Nanobody Mutations at a Tryptophan-Bearing Surface of ParE

A tryptophan on a beta strand is the most distinctive residue of this site on the plasmid stabilization system protein ParE, from an unclassified Parabacteroides. Other nonpolar strand residues accompany it, along with polar helices and loops. A 126-residue nanobody was mutated against this surface, each design being made from the running best and compared with it. Binding was never measured, and all structures and outcomes came from a predictive model.

Target sequence: MARRIVWTQNANLTLKDTLLYFRKRNGNNKYSRQLYDKFNEILLLVAQSPTIGGQTEIDNVRYIIPHPDYMIFYQYDTRKITVLTLWDCRQDPNRLKTKNS

Starting nanobody: QVQLVESGGGLVQAGGSLRLSCAVSGRDFFIFAMGWFRQAPGKEREFVATIIWPIGRALYADSVKGRFTISRDTAKNMVFLQMNSLKIEDTALYYCAVGSGRSPRSLREEEYYDYWGQGTQVTVSS

Here is the predicted structure of the unmutated complex.
Amino acid sequence: MARRIVWTQNANLTLKDTLLYFRKRNGNNKYSRQLYDKFNEILLLVAQSPTIGGQTEIDNVRYIIPHPDYMIFYQYDTRKITVLTLWDCRQDPNRLKTKNS
Amino acid sequence: QVQLVESGGGLVQAGGSLRLSCAVSGRDFFIFAMGWFRQAPGKEREFVATIIWPIGRALYADSVKGRFTISRDTAKNMVFLQMNSLKIEDTALYYCAVGSGRSPRSLREEEYYDYWGQGTQVTVSS
Repeated sequence: MARRIVWTQNANLTLKDTLLYFRKRNGNNKYSRQLYDKFNEILLLVAQSPTIGGQTEIDNVRYIIPHPDYMIFYQYDTRKITVLTLWDCRQDPNRLKTKNS
Repeated sequence: QVQLVESGGGLVQAGGSLRLSCAVSGRDFFIFAMGWFRQAPGKEREFVATIIWPIGRALYADSVKGRFTISRDTAKNMVFLQMNSLKIEDTALYYCAVGSGRSPRSLREEEYYDYWGQGTQVTVSS
């Protein structure tokens, strides 16, 4: 059986706020649905094979990048995947965009 | 319950260096980000630096880039701030803070962080 996918309260609140932001910005749900579908699709793969995610320096904590702007951090055991947080990688634009001047 | 204890503050001459440490203790708390804020007299508390705990990626305020380095020891649940080339304007009470990954807030904002230390004073003299 595939592992259950569990979202922590913090991760779930972050997801809801992220989707709401785009819903309000765009005036419709199109991008929010696409983003959610991408997150859910990759998490289903992780539930089958949790080691496909990148390693971290914390045992049993891994990450996946379902979208260029987001990382999802999760824990796993034999029974479940626990989504710990969704992190917006754009929070460090100076590190990702080297200053050329 | 989660407790943070800062150390390493003190008086230092401009151009000097100082290393702050912070230990987090407590049970069943996932550390996603741990970092430093500072507050000078009469000013609002401001972001200094934070480290994304699982991957070790650091974020810095523009005012401290190139002078300050944040690092961590995951085995001891400690974060460190190496402060070099200190300036008089770096004088402040420095707070350690930790967040567990709750909130859509930026890692640069106070509201992201769930638990705070009491602060350690850094005073830079001319």

Both chains are numbered sequentially, without an antibody numbering scheme, and every mutation belongs to the binder.

1. F32L, G101S and S106G reduced predicted binding. In CDR1, F32 had rested against target F73, T85 and W87, while in CDR3 the G101 backbone had hydrogen-bonded to target T85 and S106 had grazed target Q91. The variant could not be placed reliably. A side chain at 101 may have crowded the close backbone approach that glycine allows.

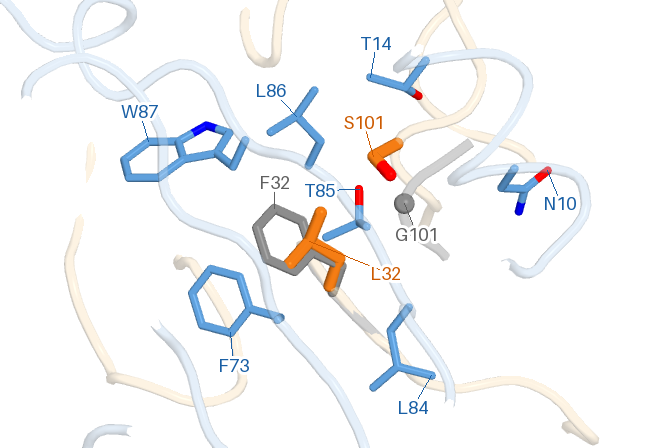
G101S and F32L, overlaid on the earlier pose near target T85 and W87, with old side chains gray, new ones orange and target residues blue. Only one of the repeated predictions is pictured each time, with dashes for its possible hydrogen bonds; the text counts only contacts that most of the models share.

2. With F30T, R57E and L59K, predicted affinity fell sharply. F30 in CDR1 had covered target L84, and the CDR2 residues R57 and L59 had lain against target R95 and D92. Although the new charges looked complementary, no dependable pose emerged. Threonine may have offered too little nonpolar surface at 30.

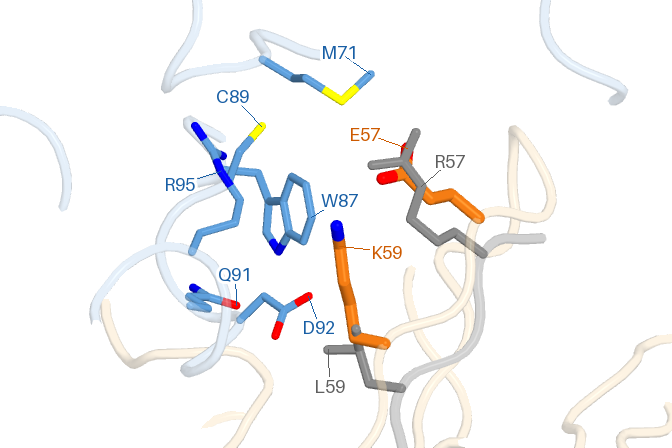
R57E and L59K near target D92 and R95.

3. A large loss of predicted binding followed R57L, R102E, S103N and R108K. R57 had adjoined target R95. In CDR3, R102 had contacted target N10 and L13, the S103 backbone had bonded to target T14, and R108 had formed a salt bridge with target D92. The new arrangement was uncertain, but glutamate at 102 plausibly suited a helix bearing D17 poorly.

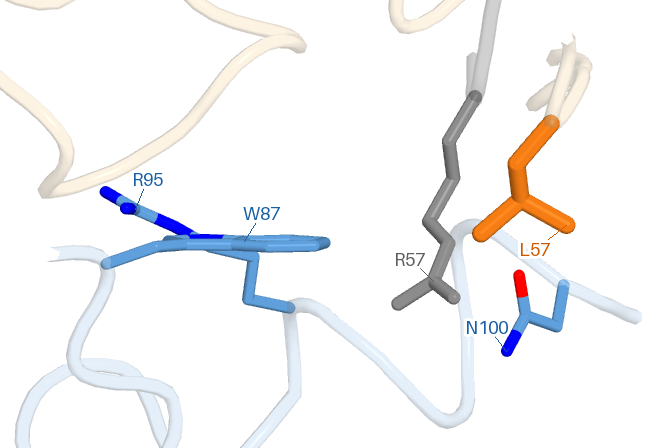
R57L near target W87 and R95.

4. F30L, P54K and I55Y also lowered predicted affinity greatly. Besides F30's contact with target L84, they altered the CDR2 segment where P54 met target T56 and F73, its backbone bonded to that of target E57, and I55 touched target Y63 and F73. The complex was unresolved; a charge and a bulky ring may have fitted this aromatic patch badly.

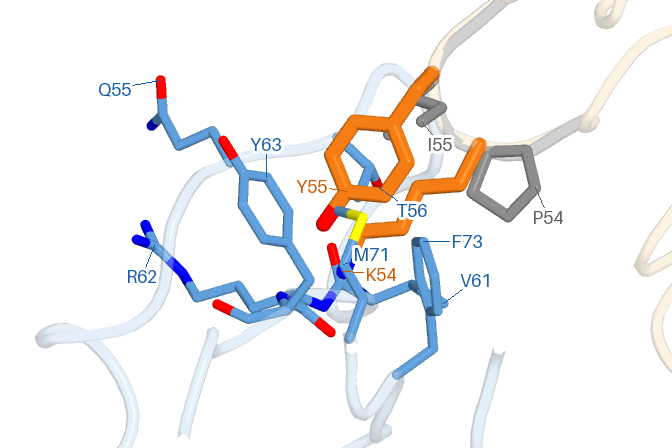
I55Y and P54K, overlaid on the earlier pose near target T56, Y63 and F73.

5. Predicted binding was much reduced by F32A, S100L and G101S, and no trustworthy pose remained. Alanine removed the ring that had reached target F73, T85 and W87, and leucine lacked the hydroxyl with which S100 had bonded to target N10. Serine again replaced the glycine beside target T85.

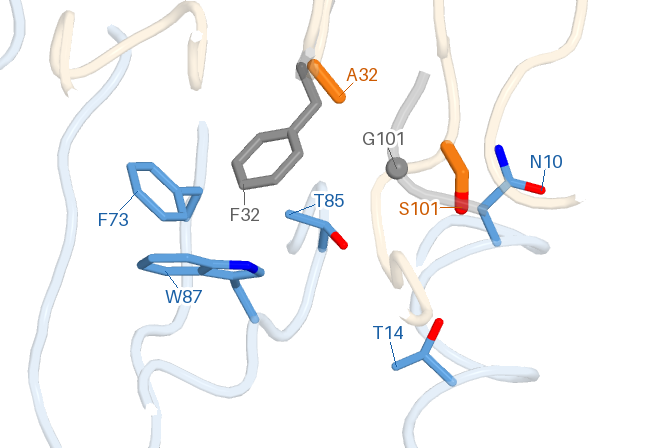
G101S and F32A, overlaid on the earlier pose near target F73, T85 and W87.

6. R57S, P104R, L107T and Y112F improved predicted binding and became the running best. T107 exchanged leucine's contacts with target W87 and Q91 for side-chain and backbone hydrogen bonds to target D92, a natural partner for a hydroxyl. R104 kept proline's contact with target D17 and reached Y21. S57 withdrew from target R95, perhaps relieving repulsion between arginines, while position 112 still made no lasting contact.

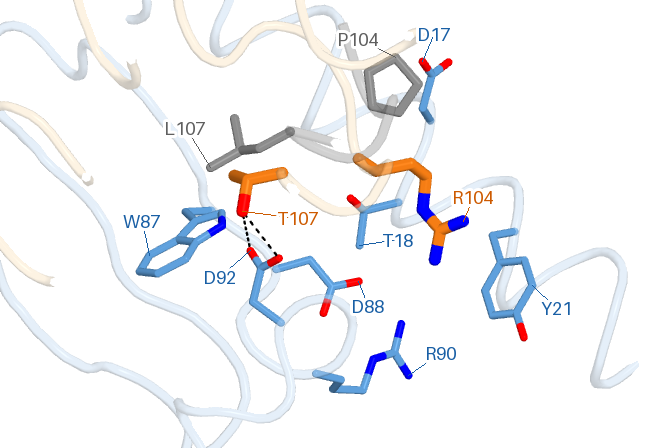
P104R and L107T near target D17, Y21 and D92.

7. After F30T, I52W and R108G, predicted affinity dropped steeply. F30, I52 and R108 had lain against target L84, W87 and P93, respectively. No pose was credible, but tryptophan may have been too large beside target W87, while the other mutations stripped away contact surface.

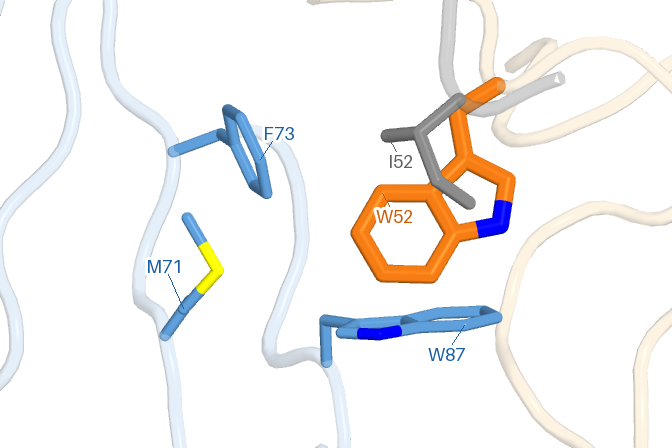
I52W near target F73 and W87.

8. F32L, P54K, R102K and S106E brought a large reduction in predicted binding and left the complex undefined. F32 and P54 had shared target F73, and R102 had engaged target N10 and T14. S106 had hydrogen-bonded to target Q91 and D92, so glutamate there risked repulsion from the aspartate.

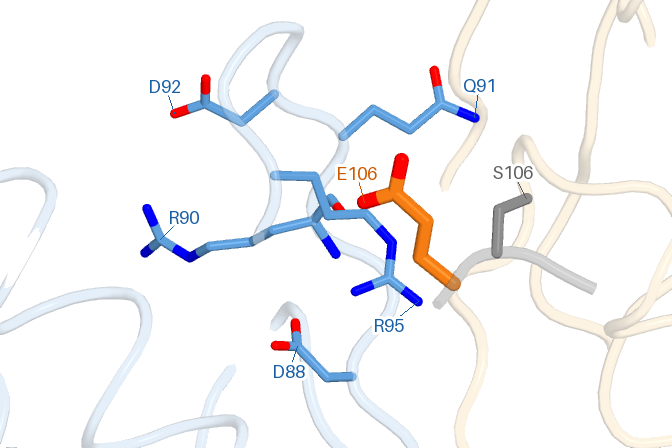
S106E near target Q91 and D92.

9. Predicted affinity fell far with F30P, S100D and R102I, for which the model settled on no reliable placement. Proline removed the ring lying on target L84. S100 had bonded to target N10 and T85, where a carboxylate may have been costly to bury, and isoleucine put a short, branched group in place of the arginine beside target N10 and T14.

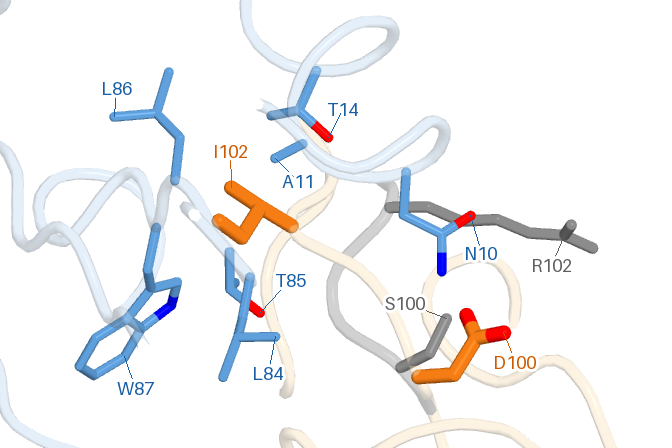
R102I and S100D, overlaid on the earlier pose near target N10, T14 and T85.

10. F32L, A58Y and R104P greatly improved predicted binding and were carried forward. L32 preserved the contacts with target F73, T85 and W87, and binder F30 now also reached F73 and T85, possibly using room freed by the smaller side chain. The restored P104 met target D88 instead of D17 and Y21, while Y58 only brushed target N94 and T98. Thus F32L, present in designs 1 and 8, was tolerable in this setting, although its own contribution was not isolated.

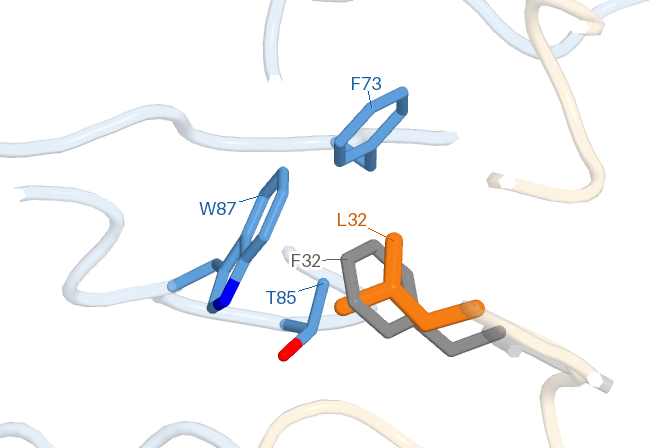
F32L against target F73, T85 and W87.

11. Predicted affinity rose again with L59Q, S100T and T107S, giving a new running best. Q59 left target P93 but stayed against N94, a polar neighbor suited to its amide. T100 bonded through its backbone to target N10 and T85, and S107 retained the hydrogen bonds to target D92 with less bulk. The binder's Y58 backbone also gained a bond to target N94.

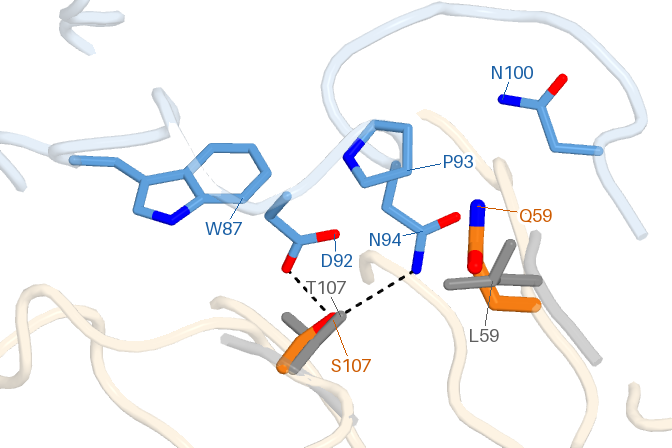
T107S and L59Q near target D92, P93 and N94.

12. The combination of L32M, W53I and Y58Q reduced predicted binding. M32 still met target F73 and W87, but I53 lost tryptophan's faint contact with target I58. Q58 kept the backbone bond to target N94 while giving up tyrosine's contacts with K99 and N100, suggesting that the ring supplied useful surface. Binder I55 also parted from target Y63.

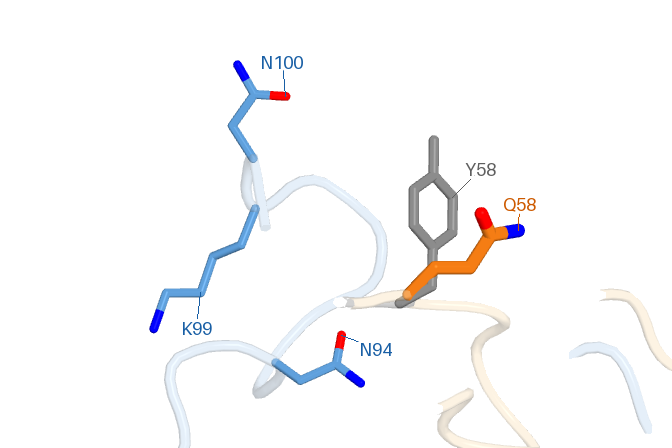
Y58Q near target N94, K99 and N100.

13. P54I, P104A, S106A and E109G caused predicted affinity to fall heavily. I54 kept proline's contacts and added target I58 and V61, yet binder F30, I55 and R102 lost target F73, Y63 and N10, respectively. A104 stayed on target D88, A106 settled against D92, and G109 lost a marginal contact with Q91. Removing both prolines may have loosened the loops.

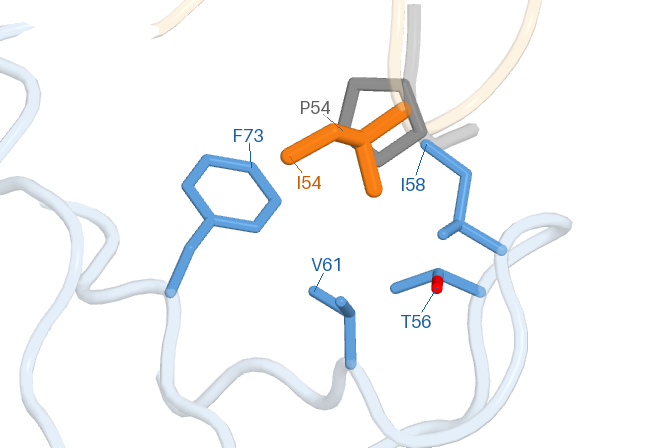
P54I among target T56, I58, V61 and F73.

14. Predicted binding was likewise far weaker with P54F, Q59R and E109T. F54 also reached target I58 and V61, but binder F30 and I55 both lost target F73, and I52 lost target N94. R59 remained beside that asparagine, while T109 made no steady contact. As in design 13, a larger residue at 54 seemed to gain contacts at its neighbors' expense.

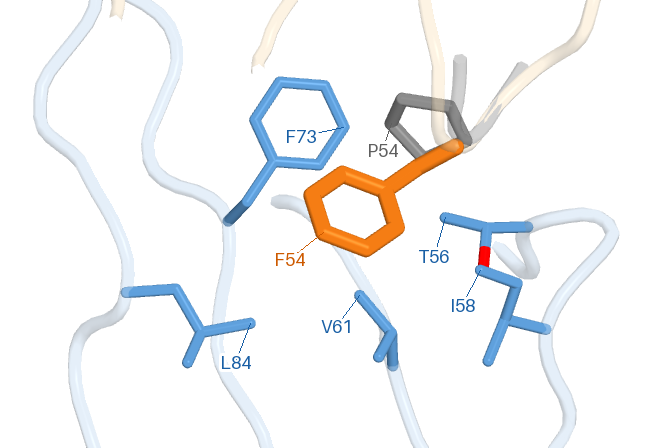
P54F among target T56, I58, V61 and F73.

15. L32I, S106N and S107H lowered predicted affinity. I32 added target T85, N106 hydrogen-bonded to target Q91 and D92, and H107 maintained the bonds to D92. These local contacts did not explain the decline. Binder I52, S57 and Y58, however, each lost an interaction with target N94, so the larger CDR3 residues may have displaced that loop relative to CDR2.

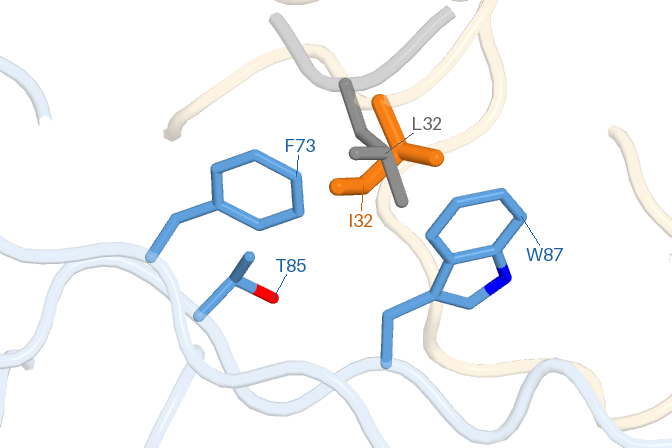
L32I against target F73, T85 and W87.

16. With R102D, S106A and S107D, predicted binding was reduced. The pose shifted, and D102 kept only target N10, losing arginine's contact with L13, hydrogen bond to T14 and salt bridge with D17. A106 gained a backbone bond to target Q91, but D107 replaced the bonds to target D92 with a close approach of like charges. Both aspartates probably suited their acidic surroundings poorly.

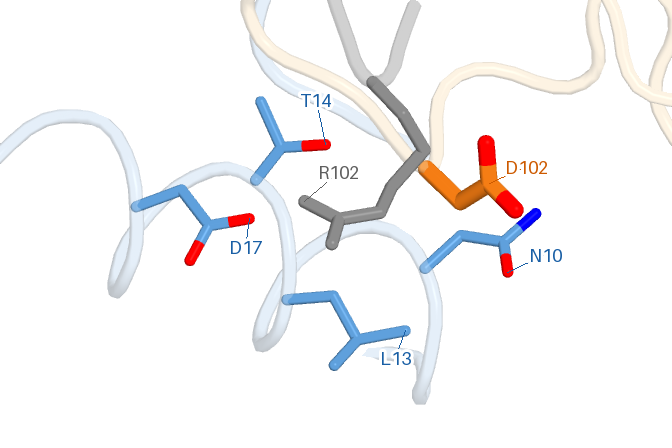
R102D near target N10, L13, T14 and D17.

Design 11 was the best overall, with a confidently modelled interface and predicted binding far above that of the start. It carried F32L, R57S, A58Y, L59Q, S100T, L107S and Y112F.

Final nanobody: QVQLVESGGGLVQAGGSLRLSCAVSGRDFFILAMGWFRQAPGKEREFVATIIWPIGSYQYADSVKGRFTISRDTAKNMVFLQMNSLKIEDTALYYCAVGTGRSPRSSREEEFYDYWGQGTQVTVSS

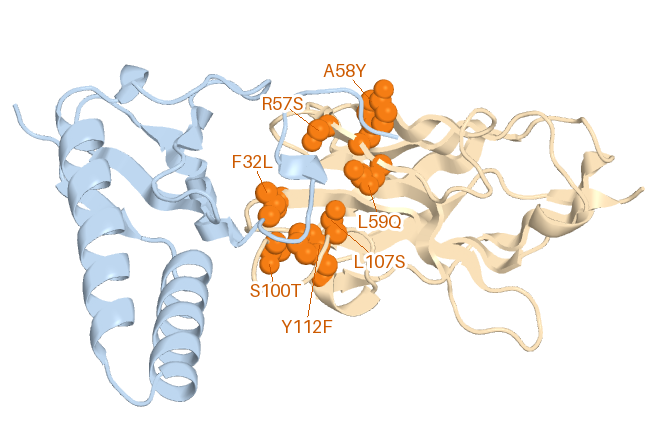
The final complex, with the target pale blue, the binder pale orange and side chains that differ from the start as orange spheres.

For this target, the predictions favored nonpolar coverage of the strands around F73 and W87, supplied by binder F30, L32, I52, P54 and I55. On the target helix, they favored a basic R102 reaching D17, with a small T100 bonding through its backbone to N10 and strand residue T85. Near target D92, a small hydroxyl at 107 was preferred. Binder S57, Y58 and Q59 provided polar groups around target N94 and a ring against K99 and N100, while framework R72 paired with target E57.

The predictions disfavored acidic residues at binder positions 102, 106 and 107, replacement of F30, P54 or G101, and added bulk that cost neighboring contacts. Because every design combined mutations, these preferences remain inferences from groups of changes.